# Changing a nanobody against a bacterial carrier domain-containing protein

The target is a carrier domain-containing protein from bacteria: MYQDKLRELLSKHGKLSVDAHGLETESDLYEAGLTSLTTVNLMLAIEDEFDVEFSDSMLSRKTFQSIGALCDALEELLD

The starting nanobody, numbered sequentially along its chain, is: QVKLQQSGGGLVQPGGSLRLSCAASESITGRYFMGWYRQAPGNQRELVATISSGGWALYADSVKGRFTISRDNAKNTVYLQMNNLEPGDTAVYYCNLRLIPSRGLREDYWGQGTQVTVSS

Computed backbone of the complex, before any changes:
């Protein structure tokens, strides 16, 4: 399951105002403190961890809006 | 090797506007982010605005609503329109191109820097 690793990466790279491990799956990550810079850093960390590449269409605010959206993107890339 | 040529900048009064340009020496293929960082004396370089190869624009909170980044693919150029400038926007602005290929090394290219000064 991707959620545990995503929460770990958010803790390392997101610089969130809250504990990533306590976030709900559909919580808005930008309201939780994700910024433009940390979004780019998180994207790269996810690509390294899962050995995937987000497509240009996936590089959007919607994809990084929540842990659930990131999981959906990873399911598509890893299938 | 890609080279970045910056233009624009200068001295303006508070509330004024400036437009920065950054032209790449060749067409950039593949996935990237291109935009601007800035550095004021005594501070670390910080992201101002960047735009992805797919057109996703990202902004620092301090400039949202005042700055707009755009891209002209025919000219391999990005533009930063800076409106309602404040003294706190005074810095050297550096164009950045970050290549982010799916496999291989990520690369950063930097422009020469353009001074923006907002006089009180």
């Amino acid at each position: 399951m991707y959620q545990d690793k995503l929460r770990e990466l958010l803790s390392k790279h997101g610089k969130l105002s809250v504990d990533a491990h306590g976030l709900e799956t559909e919580s808005d990550l930008y309201e939780a403190g994700l910024t433009s810079l940390t979004t780019v850093n998180l994207m790269l960390a996810i690509e390294d961890e899962f050995d995937v590449e987000f497509s240009d269409s996936m590089l959007s605010r919607k994809t990084f809006q929540s842990i659930g959206a990131l999981c959906d993107a990873l399911e598509e890339l890893l299938d | 090797q890609v080279k970045l040529q910056q233009s624009g900048g200068g001295l303006v009064q508070p509330g004024g506007s400036l437009r920065l340009s950054c032209a790449a020496s060749e067409s950039i293929t593949g996935r990237y982010f291109m935009g601007w960082y800035r550095q004021a004396p005594g501070n670390q370089r910080e992201l101002v605005a960047t735009i992805s190869s797919g057109g996703w624009a990202l902004y620092a909170d301090s400039v949202k609503g005042r700055f707009t980044i755009s891209r002209d693919n025919a000219k391999n150029t990005v533009y930063l329109q800076m409106n309602n400038l404040e003294p706190g926007d005074t810095a050297v602005y550096y164009c950045n191109l970050r290549l982010i290929p799916s496999r291989g090394l990520r690369e950063d290219y930097w422009g020469q820097g353009t001074q923006v000064t907002v006089s009180s």

Every structure and every shift in binding described here is predicted, not measured.

## Trial 1: Phe33→Tyr

Phe33, in the binder's CDR1 loop, rests against the target's Val40 and Met43. With tyrosine here, the binder's predicted hold on the target is much weaker. The variant cannot be placed reliably, so its contacts are unknown, but the added hydroxyl may be costly to bury against nonpolar side chains. Phe33 stays.

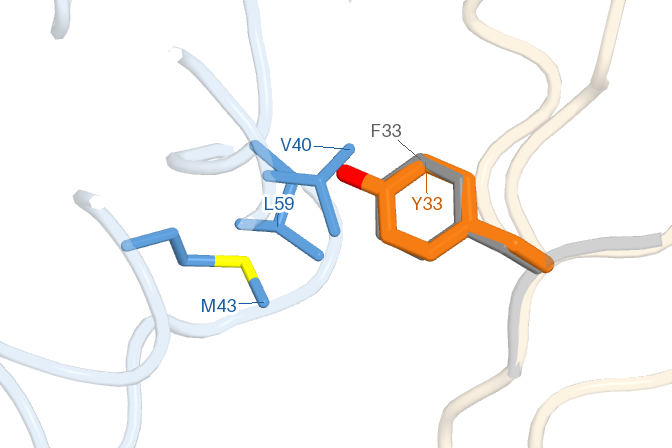
Phe33→Tyr overlaid on the earlier pose, with the old side chain gray, the new one orange, and target Val40, Met43 and Leu59 blue. Only one of the repeated predictions is pictured each time, with dashes for its possible hydrogen bonds; the description keeps to bonds found in a majority of the models.

## Trial 2: Arg31→His, Ser102→Ile and Arg103→Gln

The binder's Arg31 (CDR1) forms salt bridges with target Glu47 and Glu53, lies against Glu53 and Leu59, and hydrogen-bonds to the Phe54 backbone. In CDR3, Ser102 touches and hydrogen-bonds to target Glu53, while Arg103 pairs with target Asp51.

This variant is one to drop: it is predicted to bind worse. No dependable complex emerges. Removing two positive charges from beside an acidic patch is a plausible cause, though the three changes cannot be separated.

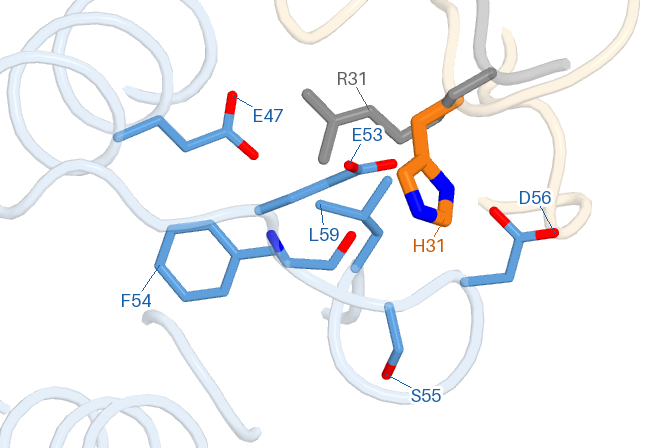
Arg31→His, with target residues including Glu47, Glu53 and Phe54.

## Trial 3: Arg31→Ser

Here the binder's Arg31, partner to target Glu47, Glu53, Phe54 and Leu59, changes alone. Modeling suggests that the binder loses affinity. Its new contacts are uncertain, but a short, neutral serine presumably cannot replace arginine's reach to both glutamates. The starting design remains the running best.

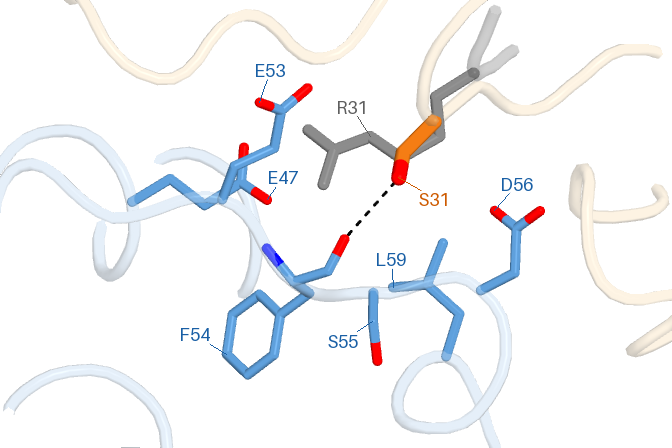
Arg31→Ser, near target Glu47, Glu53, Phe54 and Leu59.

## Trial 4: Ser102→Gly

This change removes the CDR3 side chain that hydrogen-bonds to target Glu53. The variant is predicted to be a stronger binder than the running best, and Gly102 is carried forward.

Glycine only grazes target Glu47 and Glu53, and the binder's Arg106 loses its salt bridge to target Asp48 and its close contact with Leu44. These losses do not explain the gain. Perhaps glycine lets the loop adopt a less strained backbone shape.

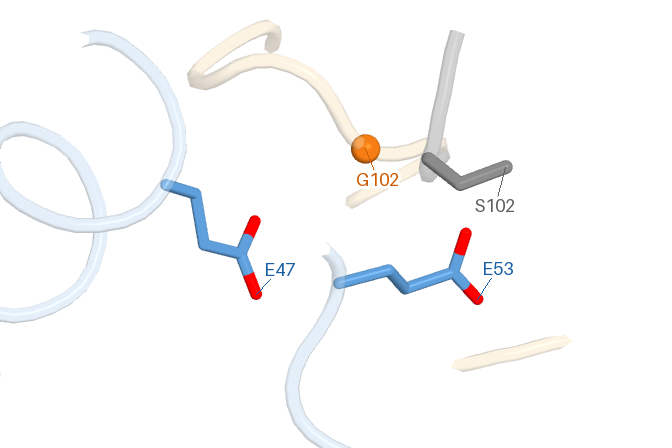
Ser102→Gly, beside target Glu47 and Glu53.

## Trial 5: Phe33→Gly

In the running best, the binder's Phe33 sits against target Val40, and glycine removes its whole side chain. The predicted verdict on binding: greatly worsened. The variant has no trustworthy placement, but losing the ring probably leaves a gap over a hydrophobic surface. Phe33 is retained.

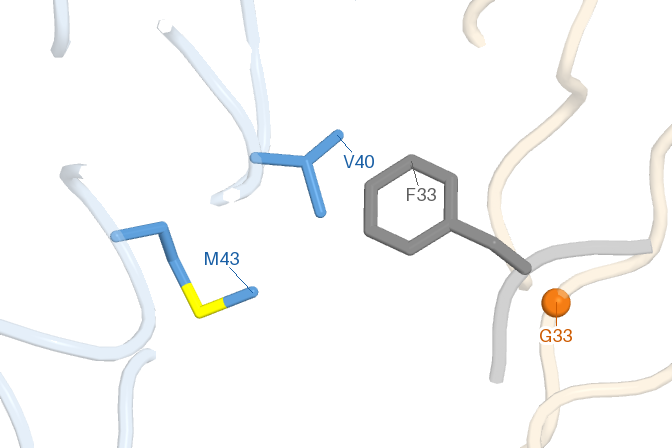
Phe33→Gly overlaid on the earlier pose, with target Val40 and Met43.

## Trial 6: Arg31→Tyr, Gly54→Lys and Trp56→His

The binder's Arg31 bridges the two target glutamates. In CDR2, Gly54 brushes target Asp56, and Trp56 spreads across target Thr39, Leu59, Ser60, Arg61 and Phe64.

With all three replaced, the binder's modeled hold is much weaker, and none is kept. The binding geometry is unresolved. Lost salt bridges, crowding at position 54 and a smaller ring at position 56 could each contribute.

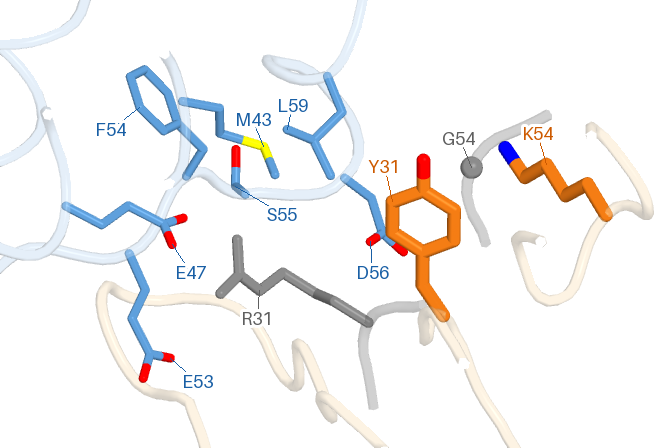
Arg31→Tyr and Gly54→Lys, with target residues including Glu47, Glu53 and Asp56.

## Trial 7: Ser53→Leu

Ser53, in the binder's CDR2, hydrogen-bonds to target Asp56. The leucine variant is dropped, as it is expected to bind worse. Where it sits is unclear, but leucine has no hydroxyl to offer and would likely put nonpolar bulk beside a carboxylate that prefers water or a polar partner.

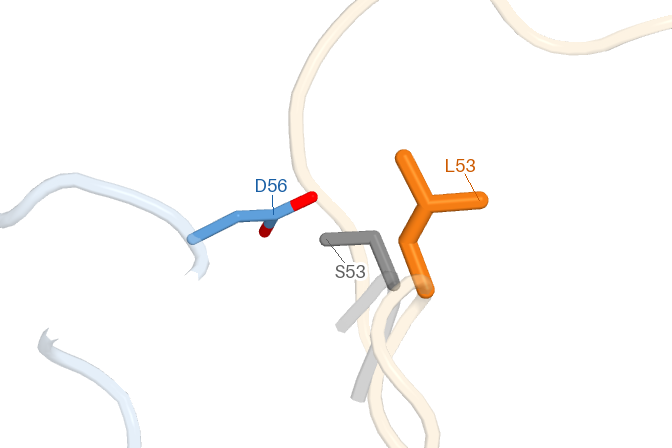
Ser53→Leu, beside target Asp56.

## Trial 8: Phe33→Leu, Gly54→Val and Arg106→Gly

The binder's Phe33 leans on target Val40, while its Gly54 and Arg106 make only glancing contact with target Asp56 and Leu44, respectively. Modeling suggests that the binder loses a great deal of affinity with these changes, so the running best stands.

No reliable contacts can be read. Losing the phenyl ring would fit trials 1 and 5, but either accompanying change could also be responsible.

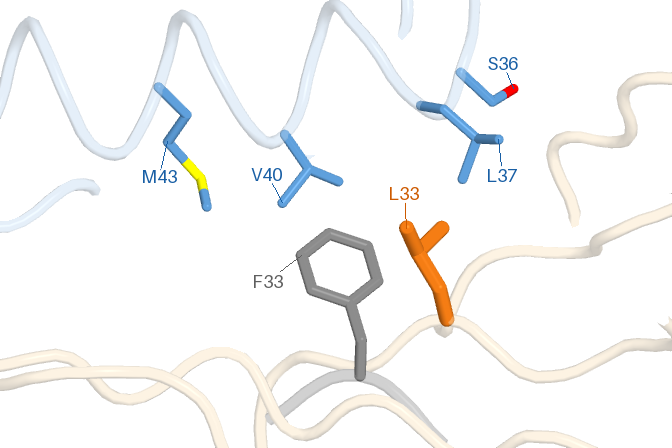
Phe33→Leu, with target Ser36, Leu37, Val40 and Met43.

## Trial 9: Gly54→Tyr

The binder's Gly54, just within reach of target Asp56, now changes alone. The variant is predicted to be a far weaker binder than the running best, and it is set aside. Without a credible bound structure, the cause is a guess: there may be little room for a side chain, or the CDR2 turn may need backbone angles that favor glycine.

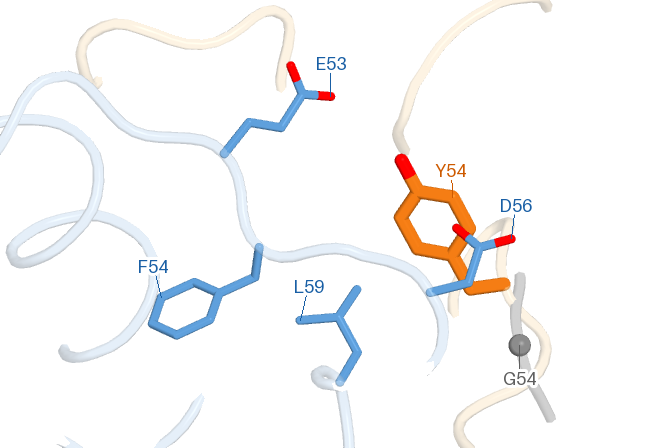
Gly54→Tyr, with target Glu53, Phe54, Asp56 and Leu59.

## Trial 10: Arg31→Phe, Trp56→Gln and Pro101→His

The binder's Arg31 pairs with target Glu47 and Glu53, its Trp56 covers the patch around target Leu59 and Phe64, and its Pro101 (CDR3) skims target Glu53. The computed verdict on binding: greatly worsened, so all three changes are discarded.

The complex is again poorly defined. As in trial 6, both a charged anchor and a broad aromatic surface disappear, which could account for the loss. Replacing proline may also loosen CDR3.

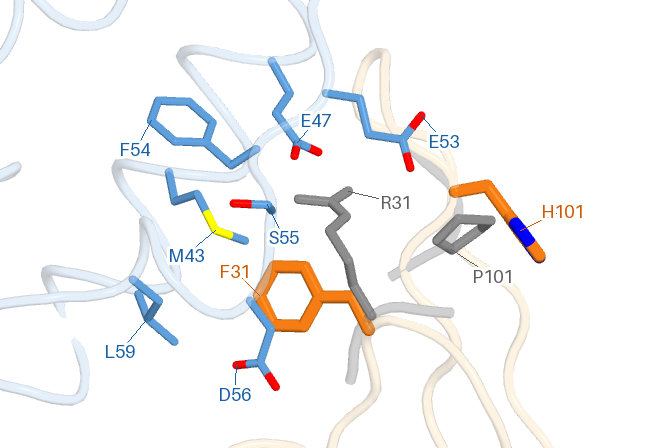
Arg31→Phe and Pro101→His, with target residues including Glu47, Glu53 and Phe54.

## Trial 11: Arg106→His

Since trial 4, Arg106 in the binder's CDR3 has lacked its salt bridge and only brushes target Leu44. In the histidine variant, the binder's predicted hold is much stronger, making this the running best.

His106 settles against Leu44. A compact, mostly neutral ring probably suits this nonpolar neighbor better than a long, flexible side chain whose charge has no target partner.

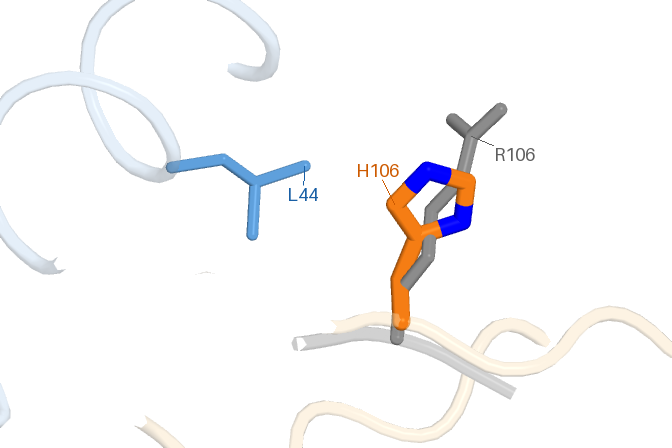
Arg106→His, beside target Leu44.

## Trial 12: Arg98→Leu, Arg103→Pro and Leu105→Asn

All three positions lie in the binder's CDR3. Arg98 lightly touches target Val40, Asn41 and Leu44, Arg103 forms a salt bridge with target Asp51, and Leu105 grazes target Leu44. This variant is a keeper: it is predicted to bind better, and all three changes go forward.

Pro103 nestles against target Glu47, Asp51 and Val52. Leu98 makes only faint contact with target Val40 and Leu44, and Asn105 has no consistent partner. Elsewhere, the binder's Phe33 regains close contact with target Met43, as does its Ile100 with target Leu44. A snugger fit may outweigh the lost salt bridge, but no single change can take the credit.

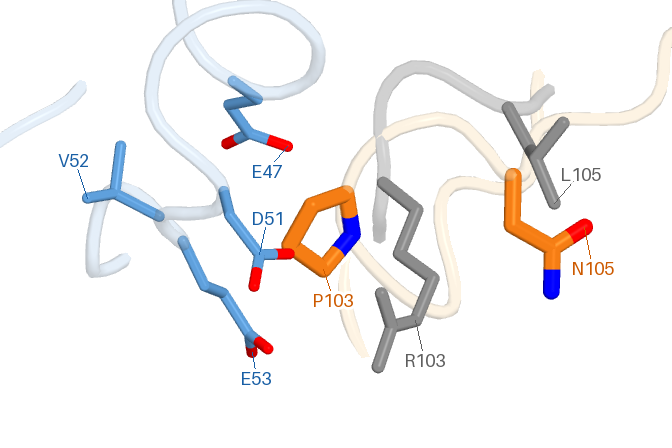
Arg103→Pro and Leu105→Asn, with target Glu47, Asp51, Val52 and Glu53.

## Trial 13: Arg31→Asn

The binder's Arg31 still bridges target Glu47 and Glu53 and hydrogen-bonds to the Phe54 backbone. Modeling suggests that, with asparagine, the binder loses much of its affinity. Arg31 stays.

Asn31 preserves the backbone hydrogen bond but neither salt bridge, and the binder's Pro103 loses its packing against target Glu47. In exchange, binder Ile100 reaches target Met43, and binder Lys64 is no longer near the like charge of target Arg61. These apparent benefits fall short, suggesting that charge pairing is central to what Arg31 provides.

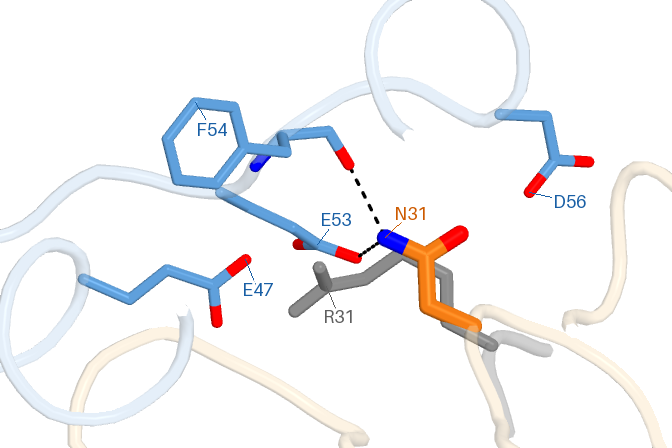
Arg31→Asn, with target Glu47, Glu53, Phe54 and Asp56.

## Trial 14: Gly104→Arg

Gly104, in the binder's CDR3, makes marginal contact with target Asp48. The arginine variant is about the same as the running best in predicted binding, so it is not adopted.

Arg104 forms a salt bridge with target Asp51 and lies along Asp48, with hydrogen bonds involving its own backbone and that of Asp48. Meanwhile, the binder's Arg31 loses its salt bridge to target Glu53. The gains and the loss may cancel, especially as new polar contacts must also pay for displacing water.

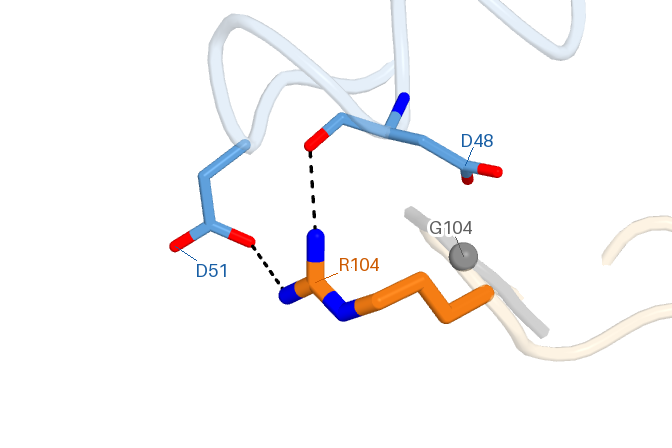
Gly104→Arg, beside target Asp48 and Asp51.

## Trial 15: Leu58→Thr

In the running best, Leu58 of CDR2 only skims target Ser36 and Val40. The predicted verdict on binding with threonine: greatly worsened. Leu58 is kept.

Thr58 gains a hydrogen bond to target Ser36, but the backbone of the binder's Tyr59 loses its own bond to that serine. Leucine's bulk may help hold this edge of the interface in register in a way that a smaller side chain cannot.

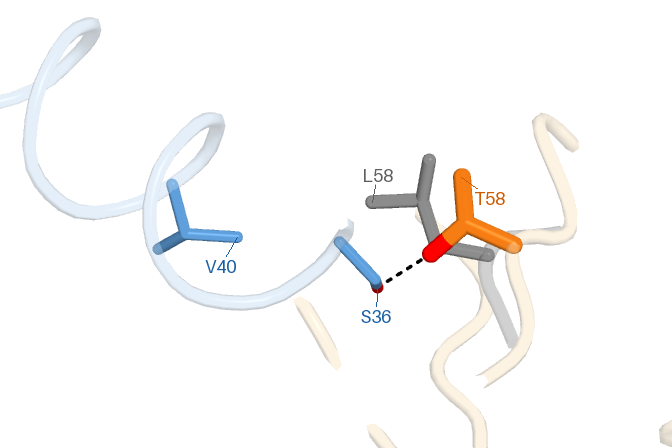
Leu58→Thr, beside target Ser36 and Val40.

## Trial 16: Leu58→Ala

The same binder leucine, at the fringe of target Ser36 and Val40, is now trimmed to a methyl group. In the alanine variant, the binder's computed hold is much weaker, and the change is rejected.

No convincing arrangement on the target emerges. Since alanine adds no polar group, the simplest reading of both Leu58 trials is that lost nonpolar bulk matters more than the light contacts would suggest.

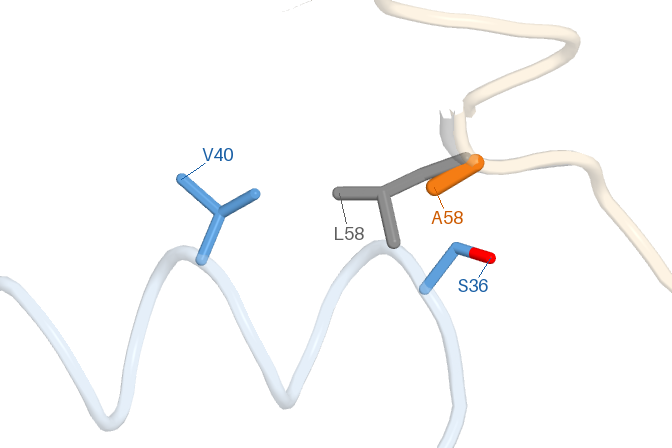
Leu58→Ala overlaid on the earlier pose, with target Ser36 and Val40.

## The overall best design

The design from trial 12 is the overall best, carrying Arg98→Leu, Ser102→Gly, Arg103→Pro, Leu105→Asn and Arg106→His, all in CDR3. It is predicted to bind far better than the start, and its interface is modeled with confidence.

Its sequence is: QVKLQQSGGGLVQPGGSLRLSCAASESITGRYFMGWYRQAPGNQRELVATISSGGWALYADSVKGRFTISRDNAKNTVYLQMNNLEPGDTAVYYCNLLLIPGPGNHEDYWGQGTQVTVSS

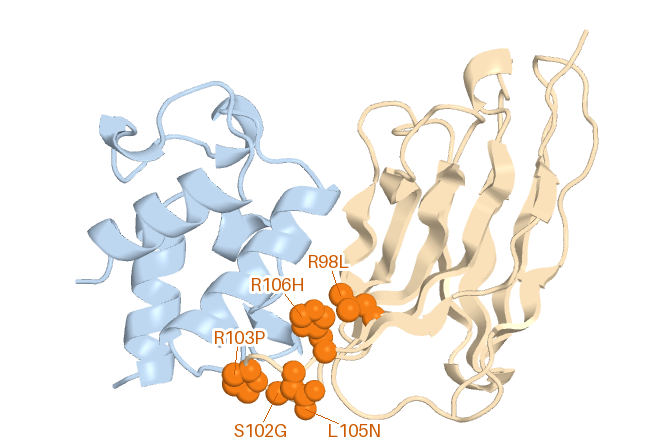
The final complex, with the target pale blue, the binder pale orange, and side chains that differ from the start as orange spheres.

## What this target wants from a binder

The predictions favor a long, positive arginine at binder position 31 to meet target Glu47 and Glu53, and a nonpolar phenyl ring at 33 over target Val40 and Met43. In CDR2, they favor a small hydrogen-bonding serine at 53 for target Asp56, glycine at 54, and leucine's bulk at 58, beside the backbone bond from Tyr59 to target Ser36. The binder's Trp56 covers a broad patch and looks worth preserving, although it is never changed alone. Its framework residues Tyr37 and Leu47 meet target Leu37 but are untested.

CDR3 offers the room for predicted gains, apparently through fit more than charge: glycine at 102, a compact histidine at 106 against target Leu44, and Leu98, Pro103 and Asn105 as a set. The predictions argue against neutralizing Arg31, removing or hydroxylating the Phe33 ring, putting bulky residues at 53 or 54, and shrinking Leu58. An added hydrogen bond or salt bridge brings no predicted benefit here when an existing one is lost along the way.